User: The target is leucyl/phenylalanyl-tRNA--protein transferase from Paracoccaceae.

Target sequence: APLARLYAQLHRAGHAHAVDVRYDGAFAGGIFGVTLGAAFFGESMMSARTNGSKMALLWISSHLARCGFTLFDTQFLTPHLQRMGGLEIPRADYRLMLADALSRRADLSSHPLPTAGQLWQEITQTS

Starting nanobody, numbered sequentially: QVQLVETGGGSVQAGDSLTLSCAASERIRGIVFIGWYRQVPGKEREPVAALNVIMGSTNYADSVEGRFTISRDNAKNTMYLRMSSLKPEDTAVYYCAAEAVTRDGEFYDYWGQGTQVTVSS

A model of the two together, with the target as the first chain:
């Protein structure tokens, strides 16, 4: 089982949020961004071990969905990570999605961050 | 070893549409990202479209935005690239790719063999 070897933590300061992923206690990677309404705007990612930032991206993606977020904007992330899951939509659709997200309320503290086991279960259910 | 296989390539005229399909030889568990890339001889392979399986969000290269659509079916065994309003500069070998994660957080990439798309004036 993907137990205590992988662990994630959520850090908050007002509307700013970061998810840090750890492997056997050591920092593996993270993603930082800000919330507004039901939108999350990813601003930066970092990776201390191979695939650390990818794990952080998966974790925040799952958490956003669980907390009722409707828009994950990754325009400022690296092109590689944008290819892996960034949002790139026609301009008209983006504005509609943004307007909808800003009209809603969502909070990353409304649910605990999923455990590694919960994340794995979710991933294998969508595969 | 599991292989991805592209189909649907061919020769068409500018303005036409084509849909590329990509299927895996065996079920791949843990797919989290799906993508299409293309390569023109003498140039590096470049990304065209990507799908984040967890959020359902997509990303496109500027050169194809509004014309191409990445998708997959409900059974999750096949992914597609619908290409419309094709231009001669879209001529390339198109590759599908998938990225999967294991229970231990390890990522594996799967690539197809490529399919030729040729767009004539």
């Amino acid at each position: 089982a993907p137990l205590a070897r992988l662990y994630a933590q959520l850090h908050r300061a007002g509307h700013a949020h970061a998810v840090d992923v750890r492997y056997d206690g050591a920092f593996a990677g993270g993603i930082f961004g800000v919330t507004l309404g039901a939108a999350f705007f990813g601003e930066s990612m970092m990776s201390a071990r191979t695939n650390g930032s990818k794990m952080a991206l998966l974790w925040i993606s799952s958490h956003l969905a669980r907390c009722g977020f409707t828009l994950f904007d990754t325009q400022f992330l690296t092109p590689h990570l944008q290819r892996m899951g960034g949002l790139e939509i026609p301009r008209a659709d983006y504005r509609l999605m943004l307007a909808d997200a800003l009209s809603r309320r969502a909070d990353l503290s409304s649910h605990p961050l999923p455990t590694a086991g919960q994340l794995w279960q979710e991933i294998t259910q969508t595969s | 070893q599991v292989q991805l296989v592209e189909t649907g390539g061919g020769s068409v005229q500018a303005g036409d549409s084509l849909t590329l399909s990509c299927a895996a030889s065996e079920r791949i568990r843990g797919i989290v990202f799906i993508g299409w890339y293309r390569q023109v001889p003498g140039k590096e392979r470049e990304p065209v479209a990507a799908l984040n399986v967890i959020m359902g969000s997509t990303n496109y290269a500027d050169s194809v935005e509004g014309r191409f659509t990445i998708s997959r079916d409900n059974a999750k065994n096949t992914m597609y690239l619908r290409m419309s309003s094709l231009k001669p500069e879209d001529t390339a070998v198109y590759y599908c790719a998938a990225e999967a994660v294991t229970r231990d957080g390890e990522f594996y990439d799967y690539w197809g063999q490529g399919t030729q798309v040729t767009v004539s004036s």

Reply: All structures and binding changes here are computed predictions for each variant, not measurements.

User: What does T102A/F107L do? In the binder's CDR3, T102 grazes target W120, and F107 rests against target N51, K54, M55 and L58.

Reply: The predicted effect is strongly negative, and no reliable pose emerges. Leucine may cover that patch less well than a flat aromatic ring, though either swap could be responsible.

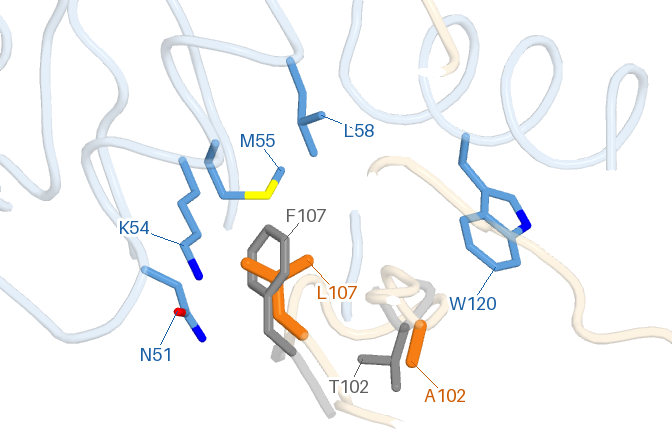
F107L and T102A near target N51, K54, M55, L58 and W120, with old side chains gray, new ones orange and target residues blue. In every panel, a dashed line is a polar contact in that particular model; the discussion ignores those that don't recur across predictions.

User: And V101D/T102F? Binder V101 leans on target I123, while T102 skims target W120.

Reply: This has a strongly negative predicted effect, with no dependable placement. A charge beside hydrophobic I123 is probably costly, and the phenylalanine may add crowding.

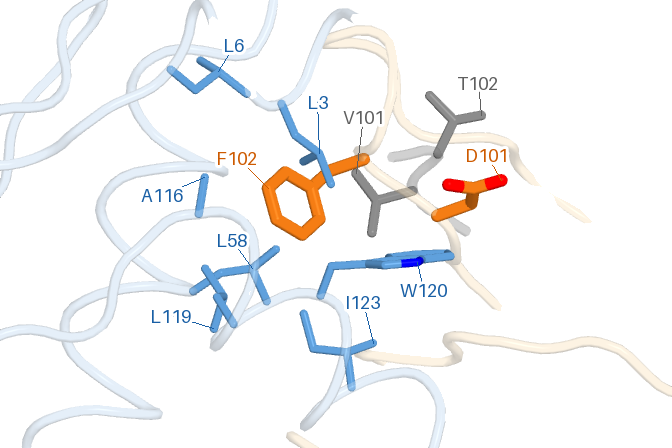
V101D and T102F with target L3, L58, W120 and I123.

User: What about V53F/T102L? Binder V53, in CDR2, lightly touches target T126, as T102 does target W120.

Reply: The predicted effect is plainly negative. Both new side chains remain peripheral. Binder I54 and V101 reach target L58, but binder F33 loses target L57 and L58. The added bulk seems to disturb neighbors without earning contacts of its own.

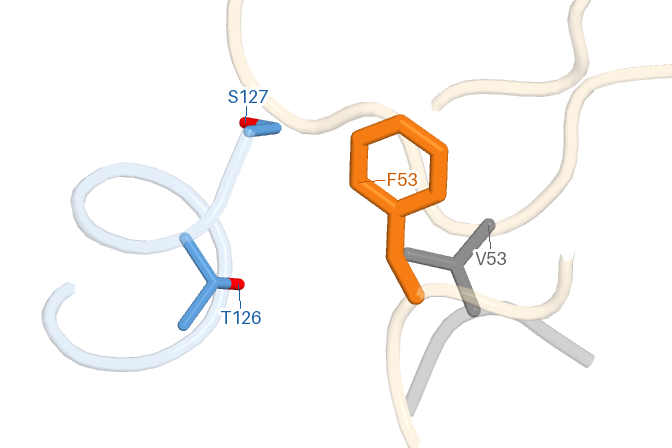
V53F beside target T126 and S127.

User: In CDR1, R27 hydrogen-bonds to the backbone of target S127, and I31 bonds to that residue through its own backbone. How does R27L/I31P fare?

Reply: It is strongly negative in the prediction, leaving the pose uncertain. Leucine's side chain cannot hydrogen-bond, and proline lacks a backbone NH, so both links to the target's tail may suffer.

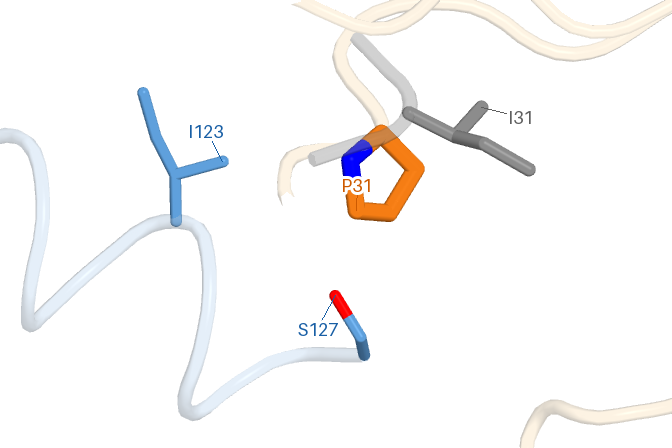
I31P near target I123 and S127.

User: What about I31L/A50V? Binder I31 has that backbone bond, and A50, in CDR2, brushes target M84.

Reply: The predicted effect is neutral. Binder L31 keeps the bond and lies against target S127, while V50 meets target G85. Small gains may be offset by binder M55 leaving target S61.

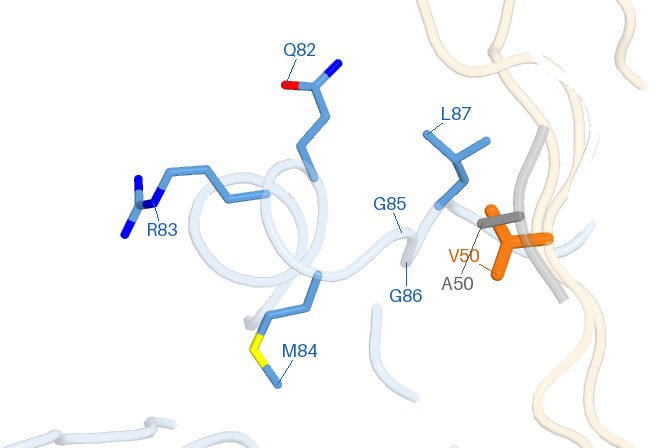
A50V beside target residues Q82 through L87.

User: And I54R/E99Y? Binder I54, in CDR2, contacts target S61, S62 and I123, while E99, in CDR3, forms a salt bridge with target K54.

Reply: Here the predicted effect is clearly negative, and the pose shifts. Binder R54 hydrogen-bonds to target T126 and the E122 backbone. Binder Y99 hydrogen-bonds to target K54 and touches M84, G85 and L87. However, binder F33 and F107 both lose target L58, and the new bonds may not repay that lost hydrophobic contact.

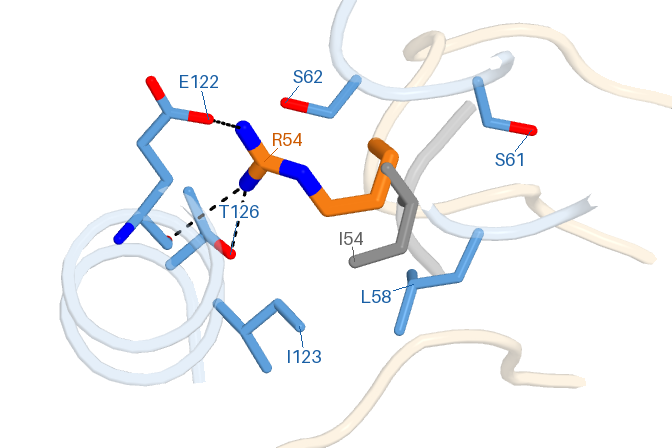
I54R among target L58, S61, S62, E122, I123 and T126.

User: What happens with I31F/F107Y? Binder I31 bonds to target S127, and F107 covers target N51, K54, M55 and L58.

Reply: The prediction shows a plainly negative effect and no trustworthy pose. Tyrosine keeps the ring, so its hydroxyl may fit poorly, or the bulk at binder position 31 may be the problem.

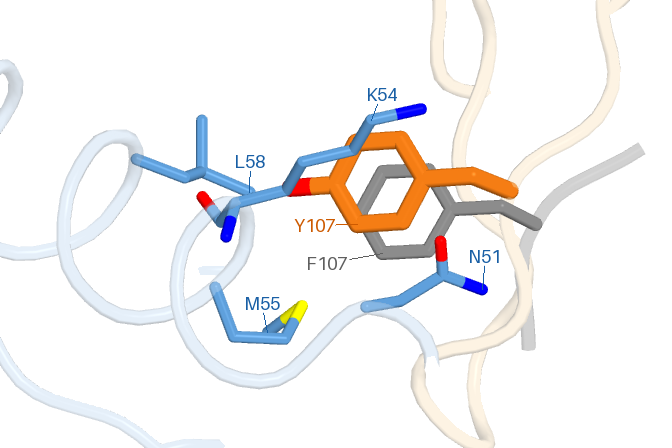
F107Y facing target N51, K54, M55 and L58.

User: How about R27K/F33Y? Binder R27 bonds to target S127, and F33, in CDR1, sits against target L57 and L58.

Reply: The predicted effect is negligible. Lysine, also a hydrogen-bond donor, preserves the bond. Binder Y33 contacts target M84 instead of the leucines, while binder V101 picks up target L58, perhaps compensating.

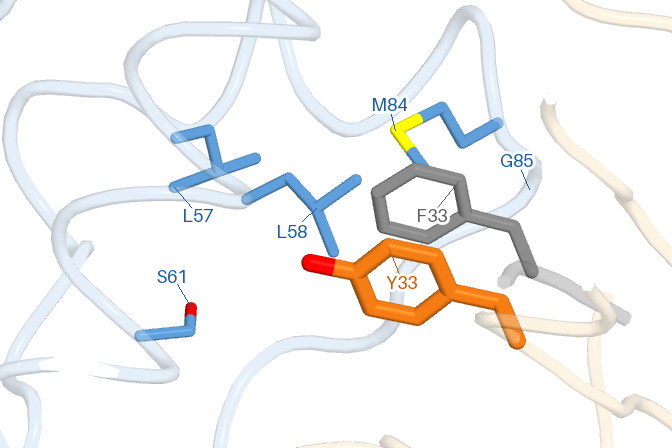
F33Y with target L57, L58, S61, M84 and G85.

User: And R103F/F107N? In CDR3, R103 lies along target W120, and F107 occupies the patch around target M55 and L58.

Reply: A strongly negative effect is predicted, with no settled pose. Small, polar asparagine seems ill suited to methionine and leucine, and losing arginine's contact with the tryptophan could also matter.

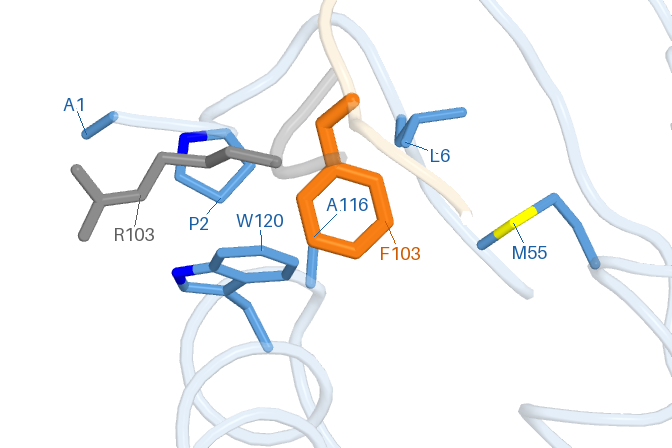
R103F near target P2, L6 and W120, with the variant overlaid on the earlier design's pose.

User: What about F33Y/T102S? Binder F33 touches target L57 and L58, and T102 just reaches target W120.

Reply: The predicted effect is neutral. Binder Y33 only skims the leucines, and S102 remains marginal. This suggests that snug contact between binder F33 and those leucines is dispensable.

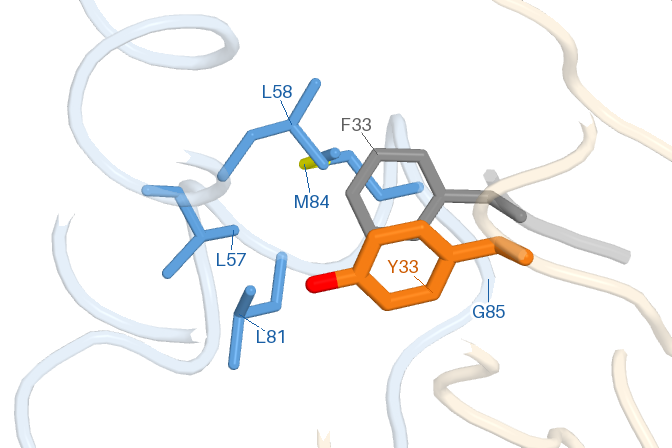
F33Y near target L57, L58, L81, M84 and G85.

User: How does S57L/F107L do? Binder S57, in CDR2, has no consistent target contact, while F107 meets target N51, K54, M55 and L58.

Reply: Its predicted effect is strongly negative, and the binder finds no reliable placement. F107L has now fared badly with different partners, each at a marginal position, which points toward the lost ring.

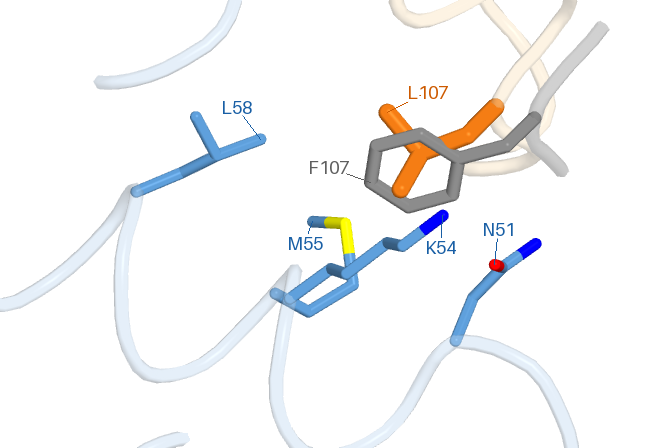
F107L opposite target N51, K54, M55 and L58.

User: And E99H/V101L? Binder E99 pairs with target K54, and V101 touches target I123.

Reply: The effect is predicted to be strongly negative, without a credible pose. Histidine gives up the salt bridge and leucine changes the shape beside target I123, but their contributions cannot be separated.

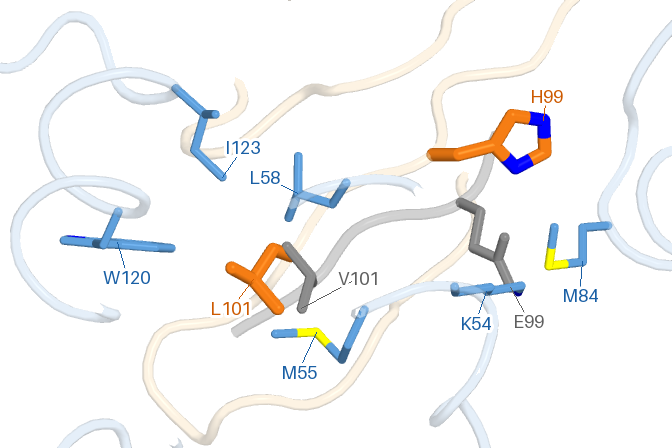
E99H and V101L with target K54, M55, L58, M84, W120 and I123.

User: What about V32A/E99R? Binder V32, in CDR1, contacts target L58 and I123, and E99 has its salt bridge to target K54.

Reply: The predicted effect is about nil, although the pose shifts. Binder A32 only grazes target L58. Binder R99 sits near the like charge of target K54, but bonds to the target's M84 backbone and touches L87. Binder Y37 and A50 also reach target L87 and I89, respectively. Contacts with this loop apparently can offset losing the salt bridge.

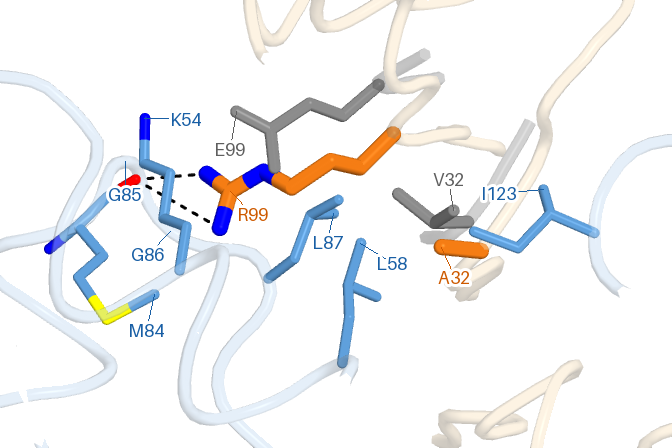
V32A and E99R with target K54, L58, M84, L87 and I123.

User: And V32Y/T102Y? Binder V32 sits against target L58 and I123, with T102 at the edge of target W120.

Reply: This is plainly negative in the prediction, and the pose is uncertain. A tyrosine may be too large for valine's space, though neither swap is isolated.

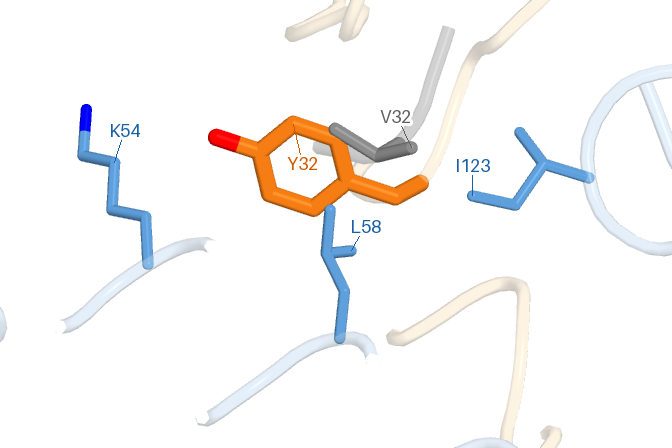
V32Y near target K54, L58 and I123.

User: What does N59H/V101F do? Binder N59, in CDR2, touches target G86, and V101 touches target I123.

Reply: The predicted effect is neutral. Binder H59 meets target L87, and F101 spreads across target L3, L6, L58 and I123, so a large hydrophobic group can fit there. Binder F33 loses target L58 and binder I54 loses target I123, possibly cancelling the gain.

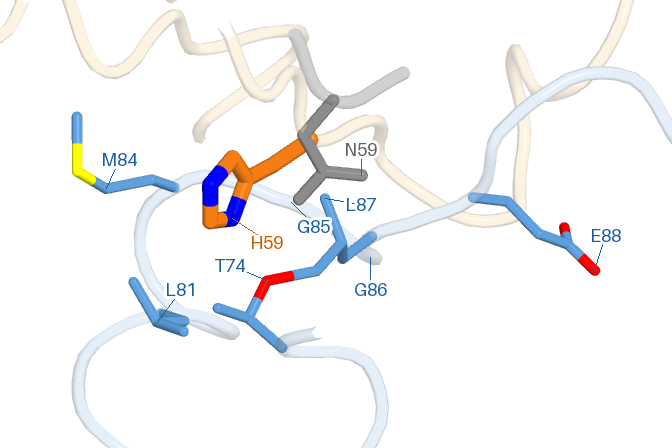
N59H beside target M84, G85, G86, L87 and E88.

User: How about I54R/F107L? Binder I54 lies against target S61, S62 and I123, and F107 against target N51, K54, M55 and L58.

Reply: The predicted effect is strongly negative, with no dependable pose. I54R retained a pose when paired with E99Y, so suspicion again falls mainly on F107L.

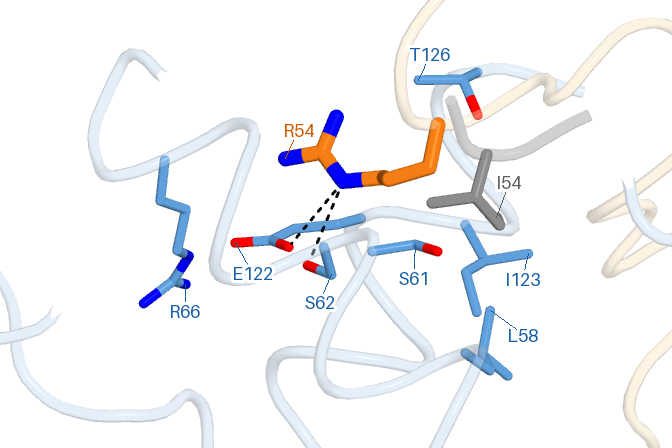
I54R near target S61, S62, E122, I123 and T126.

User: And I31A/F33L? Binder I31 makes its backbone bond to target S127, and F33 rests on target L57 and L58.

Reply: The predicted effect is strongly positive, making this the best design so far. The pose shifts, and binder A31 loses the bond, only brushing target I123 and S127. Binder L33 now contacts target L87 and I89. Framework residues Y37 and P47 reach target E88, with Y37 bonding to its backbone. Smaller CDR1 side chains may let the binder settle against this loop, though the credit belongs to the pair.

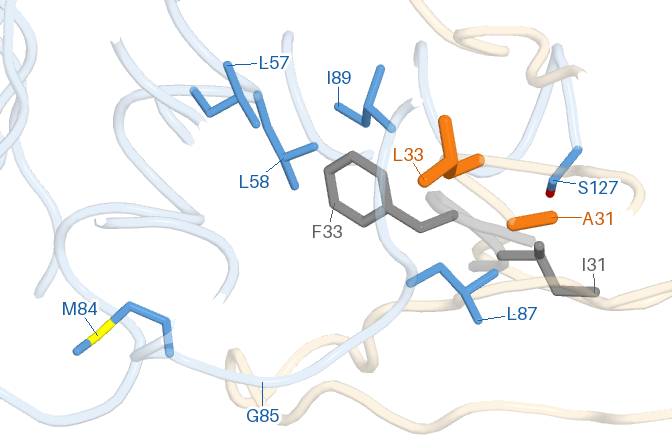
I31A and F33L with target L57, L58, M84, L87, I89 and S127.

User: With those swaps carried forward, what about V53N/M55F? In CDR2, V53 now rests on target T126, and M55 contacts target L64, F69, T70 and F72.

Reply: Against the best design so far, the predicted effect is clearly positive, and both swaps are kept. Binder F55 retains methionine's partners and adds target S61, A65 and L71, while N53 lightly touches target T126 and S127. Binder Y37 eases off target E88, and binder G105 loses a backbone bond to target N51. The ring plausibly fills this largely hydrophobic pocket better, although asparagine may contribute.

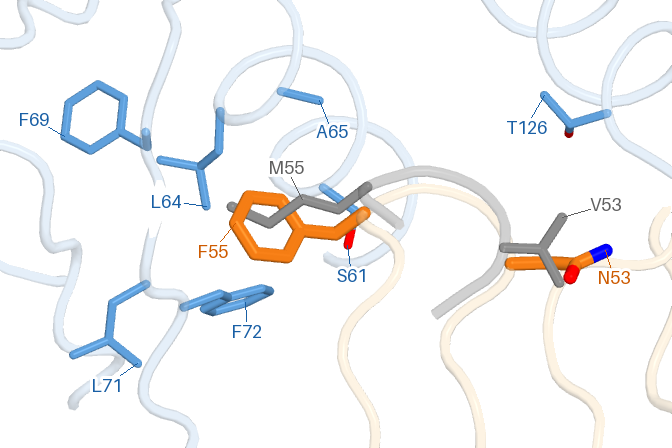
V53N and M55F with target S61, L64, A65, F69, L71, F72 and T126.

User: Which design is best overall?

Reply: The one carrying I31A/F33L/V53N/M55F, which has a confidently modelled interface and is predicted to bind far better than the starting design.

Final sequence: QVQLVETGGGSVQAGDSLTLSCAASERIRGAVLIGWYRQVPGKEREPVAALNNIFGSTNYADSVEGRFTISRDNAKNTMYLRMSSLKPEDTAVYYCAAEAVTRDGEFYDYWGQGTQVTVSS

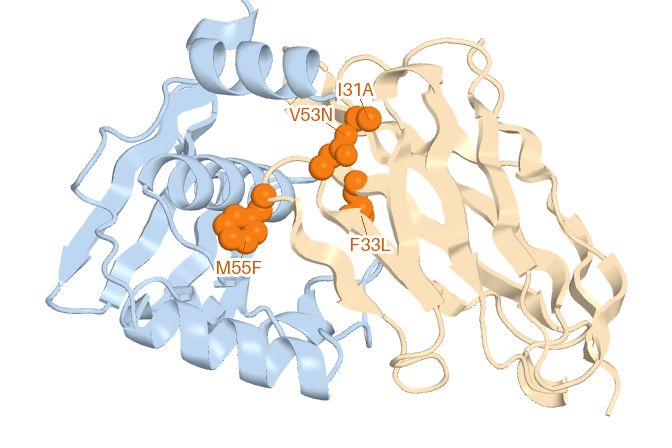
The whole final complex, with the target pale blue, the binder pale orange and side chains that differ from the start as orange spheres.

User: What does this target want from a binder?

Reply: The predictions favor hydrophobic coverage of the target's helices. Binder F107 covers target M55 and L58, compact V32 and V101 share target L58 and I123, and I54 also meets target I123. Phenylalanine at binder position 55 suits the pocket around target L64, F69 and F72, paired with asparagine at 53. In CDR1, alanine at 31 with leucine at 33 is favored. In the final model, binder L33 touches target M84, while binder P47, N59 and Y60 engage the target's L87 to P90 stretch.

Polar contacts surround this core. Binder R27 and R72 hydrogen-bond to the backbone of the target's tail, and lysine appears acceptable at 27. Binder R103 lies on target W120. Binder E99 and D109 form salt bridges with target K54 and R83, respectively, though the former can be traded for other contacts.

The predictions argue most consistently against replacing binder F107. They also disfavor aspartate at 101, arginine at 54, proline or phenylalanine at 31, tyrosine at 32 and bulky residues at 102. Since every swap came with a partner, each of these warnings remains an inference.